Designing a minibinder against a DUF3090 family protein

The target is a DUF3090 family protein from an Acidimicrobiia bacterium.

Target sequence: MNLGNVDAFAAGAVGEPGQRTFLVRVVVNDASYWMLLEKQQVQSLAERCLDLLRTNYPLPPEQPADDIGVPEEVIFRVGQIAVGFGDDEYTFQFAPTDPEVASVEFTATPSQVLGMCYQALDSVGKGRKPCPKCGLPMDGESCVACPKENGHRR

Starting binder: MEDRVPFEIEIPDDDRPVISALRTVSSAEEILAALRRFTRDEAVMEFFERFLERGIPAEFISFRYLYLKIFQDEGKFVAIYAGPRGRRRDR

Nothing here is measured in a lab: the structures are computed, and each effect is judged from how a model rates the predicted interface.

1. The first variant changes the binder's F to P at position 63. Predicted binding is essentially unchanged. F63 lies in the second strand, resting against target E38 and Q41 and making a backbone hydrogen bond to G79. Proline, which has no backbone NH, loses that bond but still touches Q41 and G79, so neither ring nor bond seems essential. The starting binder remains the working design.

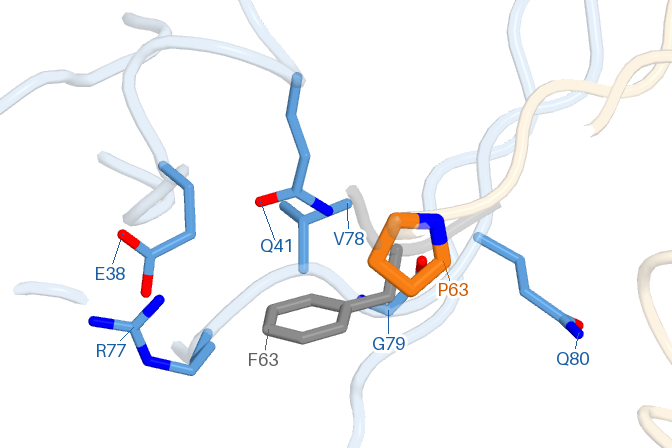
F to P at position 63 near target E38, Q41 and G79, with the old side chain gray, the new one orange and target residues blue. Here and below, any dashes link polar atoms that lie close in one sampled model; the text goes by what most predictions agree on, which may be fewer bonds.

2. Next come F to H at position 38, F to Y at 47, R to Y at 54 and A to G at 58. This variant is less likely to bind, by the model, which cannot place it with confidence. In the working design, F47 covers target A82, V83, G84, T91 and Q93, and R54 forms a salt bridge with target D87. Burying a hydroxyl or losing that charge pair could be costly, though neither is tested alone.

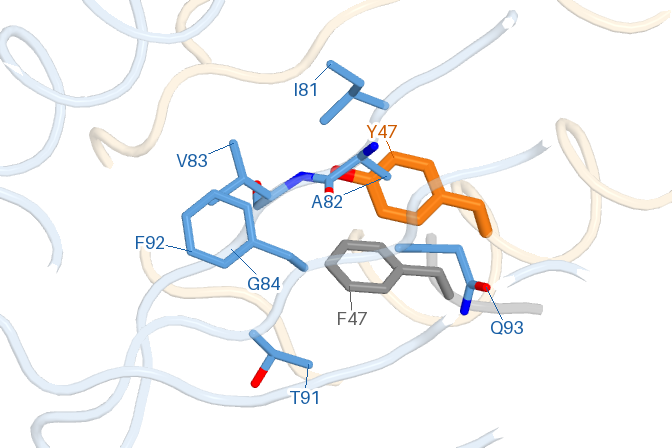
F to Y at position 47, overlaid on the earlier pose beside target A82, G84, T91 and Q93.

3. Position 63 goes from F to R, and predicted binding stays about level. The arginine makes a salt bridge with target E38 and still touches Q41. However, the backbone bonds to target G79 and, from binder P57, to target F85 are lost, as is binder F48's contact with target A82. Gains and losses may cancel, and the mutation is not kept.

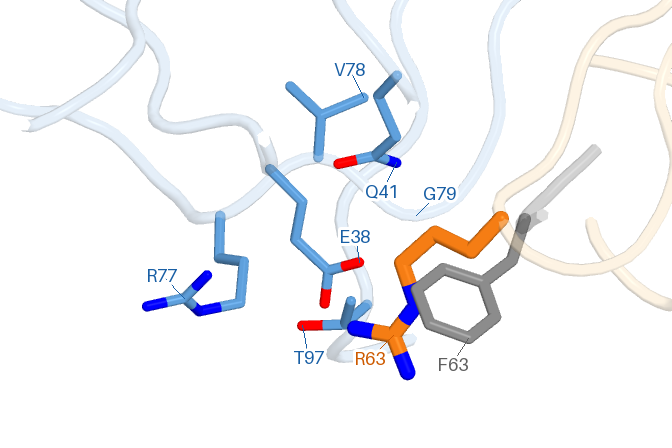
F to R at position 63, with target E38, Q41 and G79.

4. This variant combines A to K at position 43, R to S at 64, Y to L at 65 and Y to I at 67. It is expected to be a weaker binder, and its placement is uncertain. Before the change, A43 sits against target Q93, Y65 against Q40 and Y67 against R48, while R64 has no steady partner. Lysine may crowd the alanine's spot, or the tyrosines' broad faces may be missed.

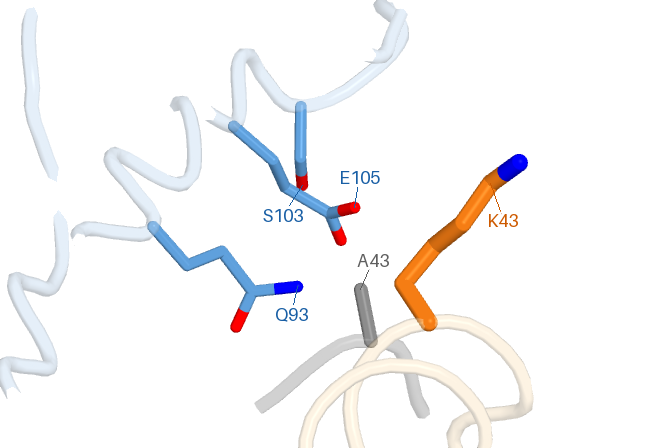
A to K at position 43, with target Q93, S103 and E105.

5. With I to T at position 61 as the only mutation, predicted binding is reduced and no reliable complex emerges. I61, in the second strand, nestles among target S44, L45, R48 and I81 and makes a backbone hydrogen bond with I81. Threonine keeps the branched shape but is smaller and polar, which suggests that this site needs hydrophobic bulk as well as backbone pairing.

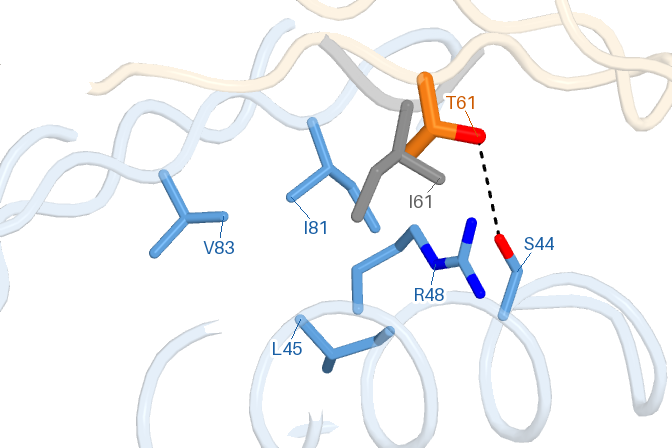
I to T at position 61, among target S44, L45, R48 and I81.

6. The mutations are E to Q at position 59, F to K at 60, I to K at 61 and Y to E at 65. The model finds this variant less likely to bind and settles on no clear position for it. E59 had lain along target R48 and L52, F60 against Q80 and Y65 against Q40. Given variant 5, a charge in I61's hydrophobic site is a natural suspect, but the other mutations may contribute.

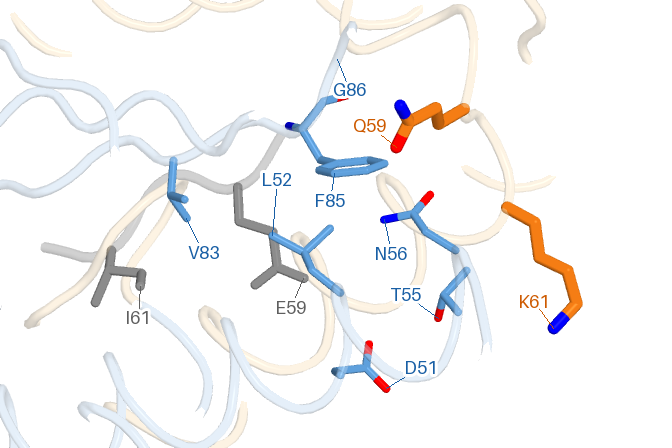
I to K at position 61 and E to Q at 59, overlaid on the earlier pose with target D51, L52 and V83.

7. Here the binder takes F to S at position 47, I to Y at 56, A to W at 58 and S to M at 62. Predicted binding is reduced, with no dependable docking. Serine would leave bare much of the target sheet that F47 covers. The other replacements add bulk where I56 meets target F85 and G86, and where A58 and S62 skim the target's strand, so crowding is also possible.

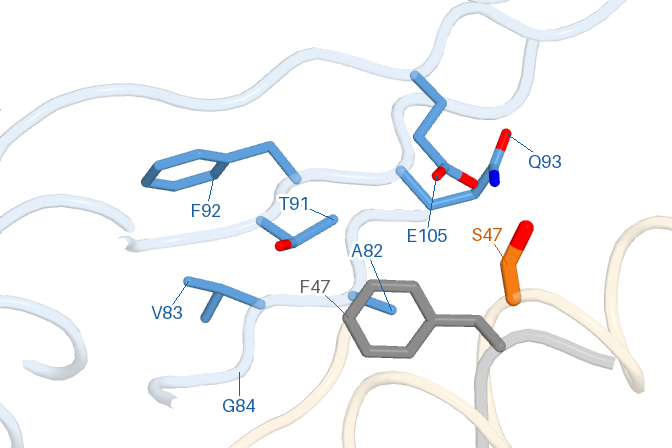
F to S at position 47, overlaid on the earlier pose near target A82, G84, T91 and Q93.

8. The next set is D to V at position 41, A to K at 43, I to W at 61 and Y to P at 65. A weaker binder is expected, and the model is unsure where it sits. Tryptophan is hydrophobic but may be too large for I61's site. The mutations also alter the residues touching target A95, Q93 and Q40, so the cause stays open.

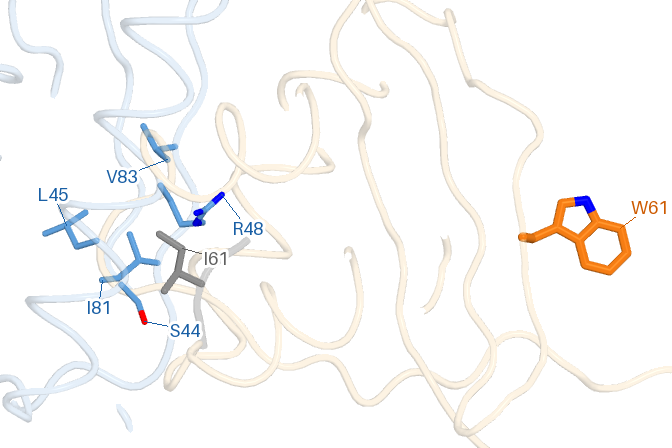
I to W at position 61, overlaid on the earlier pose among target S44, L45, R48 and I81.

9. Two strand neighbors change, A to K at position 58 and E to S at 59. By the model, binding is less likely, and the arrangement is unresolved. A58 only grazes target V83 and G84, perhaps leaving little room for lysine. Serine removes E59's negative charge from beside target D51, but offers little surface to R48 and L52.

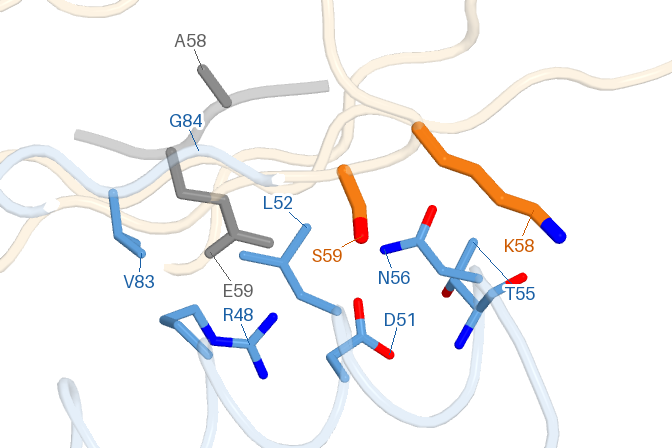
E to S at position 59 and A to K at 58, overlaid on the earlier pose with target R48, D51, L52 and V83.

10. Changing E to V at position 59 improves predicted binding. Valine keeps the contacts with target R48 and L52 and the backbone bond to V83, nestles more closely against V83, and ends the like-charge encounter with D51. Glutamine and serine also removed the charge, though alongside other mutations, so the benefit plausibly includes valine's hydrophobic surface and preference for strands. This becomes the working design.

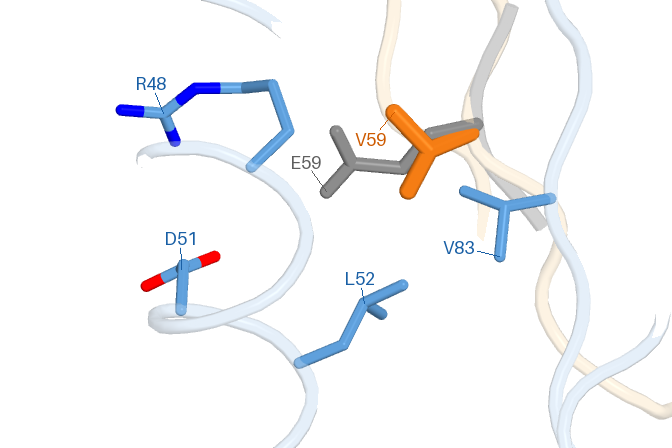
E to V at position 59, with target R48, D51, L52 and V83.

11. The loop just before that strand gets P to V at position 57. The model sees no real difference in the likelihood of binding. Valine preserves the backbone hydrogen bond to target F85 and adds a contact with L52. The backbone seems to matter more than the side chain here, and P57 stays.

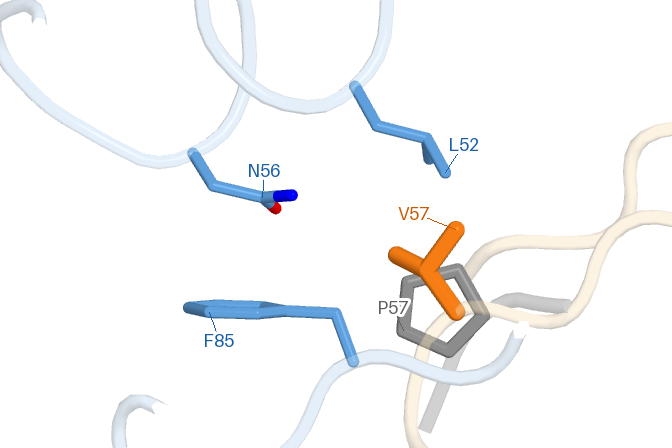
P to V at position 57, near target L52, N56 and F85.

12. This variant carries T to N at position 39, F to A at 48, F to H at 51 and P to K at 57. Predicted binding falls, and the complex is no longer well defined. T39 had hydrogen bonded to target Q80, F48 had brushed A82, and F51 had covered G84 and T91. Stripping hydrophobic surface from the binder's second helix could weaken both its fold and its contact face.

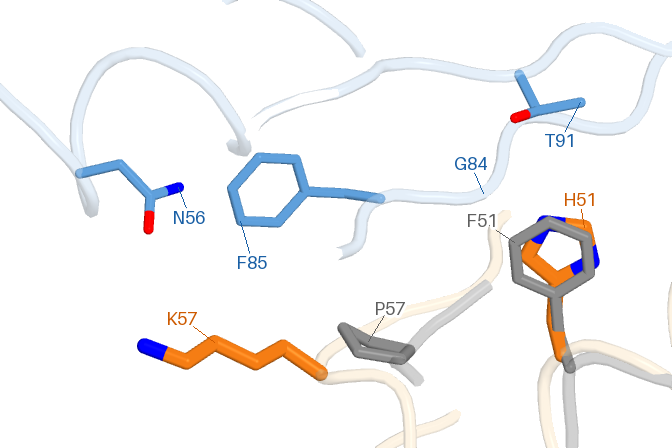
F to H at position 51 and P to K at 57, with target N56, G84, F85 and T91.

13. F to S at position 51 is paired with R to E at 64. The result is expected to be a weaker binder. S51 no longer reaches target G84 and T91, E64 loses R64's faint contacts with target Q40, Q41 and S44, and binder K69's salt bridge to target D51 disappears. Glycine leaves a flat spot that a ring can cover, making the loss of F51 the likelier cause, though it is not isolated.

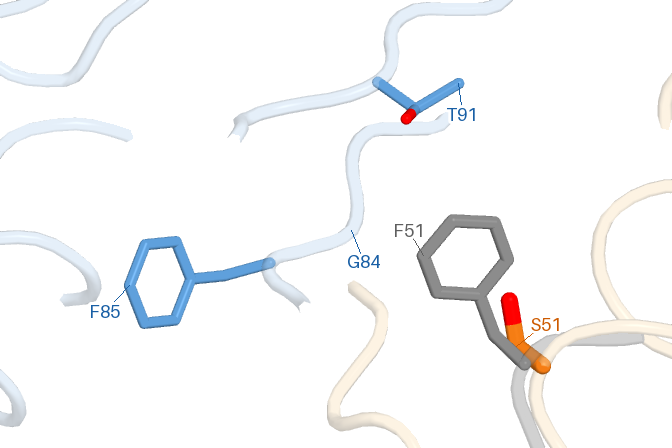
F to S at position 51, beside target G84, F85 and T91.

14. Now the mutations are F to I at position 47 and K to R at 69. Predicted binding is improved. I47 touches target Q93 and E105, while binder F51 takes over A82 and V83 and binder I56 reaches G84, so the sheet stays covered. R69 trades lysine's salt bridge with target D51 for a simple contact and a hydrogen bond to T55. Binder I61 loses touch with target L45 and I81. Either mutation could explain the gain, and both enter the working design.

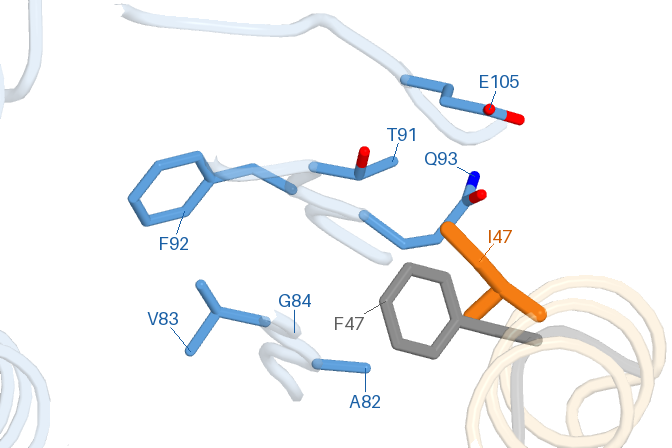
F to I at position 47, with target A82, V83, Q93 and E105.

15. The binder receives I to E at position 56, F to V at 60, Y to G at 65 and Y to S at 67. It is much less likely to bind, by the model, and lacks a trustworthy placement. Glutamate puts a charge where I56 lay over target G84, F85 and G86. The other mutations remove the rings that met target Q80, Q40 and R48, so the damage may be cumulative.

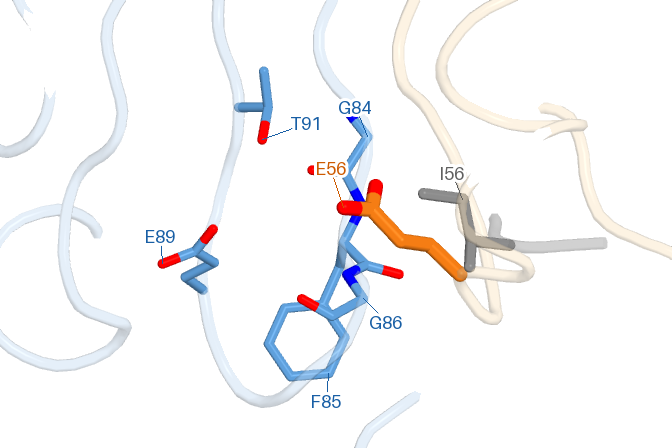
I to E at position 56, overlaid on the earlier pose near target G84, F85, G86 and E89.

16. This variant has F to P at position 63, Y to G at 65, Y to S at 67 and R to A at 88. Predicted binding is sharply reduced, despite new hydrogen bonds from the G65 backbone to target S44 and from S67 to target R48. Binder I61 regains target L45 but loses R48, and binder I47 and F51 lose target E105 and A82, respectively. Proline alone was neutral earlier and position 88 has no steady target contact, which points toward the missing tyrosines.

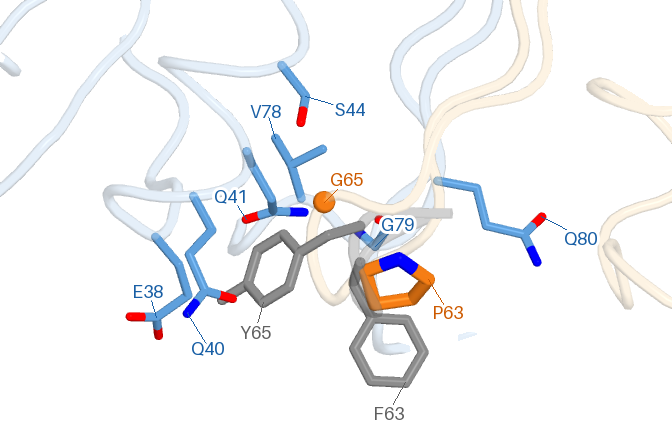
F to P at position 63 and Y to G at 65, with target Q40, S44, G79 and Q80.

17. The changes are I to V at position 9, D to G at 15, F to P at 63 and R to G at 64. The variant is expected to be a much stronger binder. V9 grazes target V144, and P63 rests on target G79 without the backbone bond. Neither glycine makes a steady contact, but binder R16 gains a salt bridge to target D139. Binder I61 recovers target L45, while V59 loses L52. Removing D15 may free R16, and proline followed by glycine may suit the turn, but the contacts only partly explain so large a gain. All four mutations join the working design.

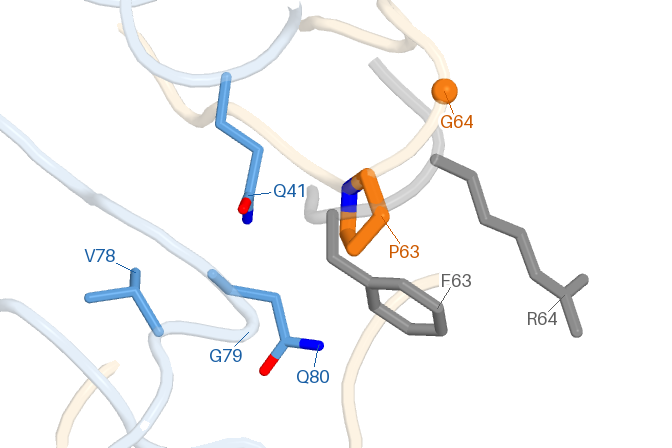
F to P at position 63 and R to G at 64, near target Q41, G79 and Q80.

18. Here F to K at position 51 comes with A to V at 58, V to F at 59 and F to W at 60. Predicted binding drops steeply, and no convincing complex forms. Lysine replaces the ring covering target A82, V83, G84 and T91. Three consecutive strand residues also grow, which may crowd the contacts with target R48, V83 and Q80. The variant is set aside.

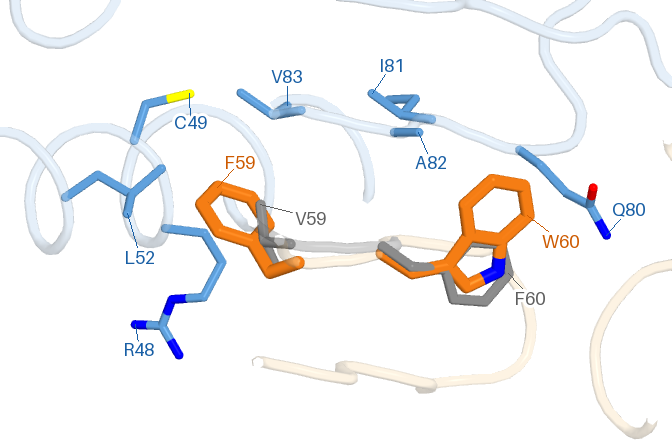
V to F at position 59 and F to W at 60, with target R48, L52, Q80 and V83.

The best design overall is variant 17, predicted to bind far better than the starting binder and with a confidently modeled interface. It carries V9, G15, I47, V59, P63, G64 and R69.

Final binder: MEDRVPFEVEIPDDGRPVISALRTVSSAEEILAALRRFTRDEAVMEIFERFLERGIPAVFISPGYLYLRIFQDEGKFVAIYAGPRGRRRDR

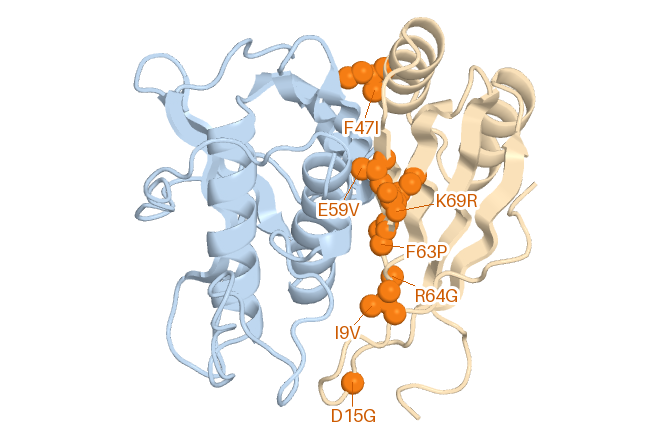
The final complex, with the target pale blue, the binder pale orange and side chains that differ from the start as orange spheres.

The predictions favor a binder that runs a strand alongside the target's, with backbone bonds from binder positions 57, 59 and 61 to target F85, V83 and I81. Single mutations give the firmest lessons: valine is preferred to glutamate at 59, and isoleucine to threonine at 61, suggesting moderately sized hydrophobic side chains at both. Positions 57 and 63 are more tolerant.

Evidence from grouped mutations favors hydrophobic cover over the target sheet from binder I47, F51 and I56, and aromatic rings at 60, 65 and 67 against target Q80, Q40 and R48. Polar residues line the rim, where binder R16, R50 and R54 pair with target D139, E105 and D87, binder T39 and D41 hydrogen bond to target Q80 and S103, and binder R69 lies against target D51.

The changes to avoid, by these predictions, are polar or charged residues at 51, 56 and 61, an acid at 59 beside target D51, very bulky side chains at 58, 59 and 61, and trading the tyrosines at 65 and 67 for small residues, even when new hydrogen bonds appear.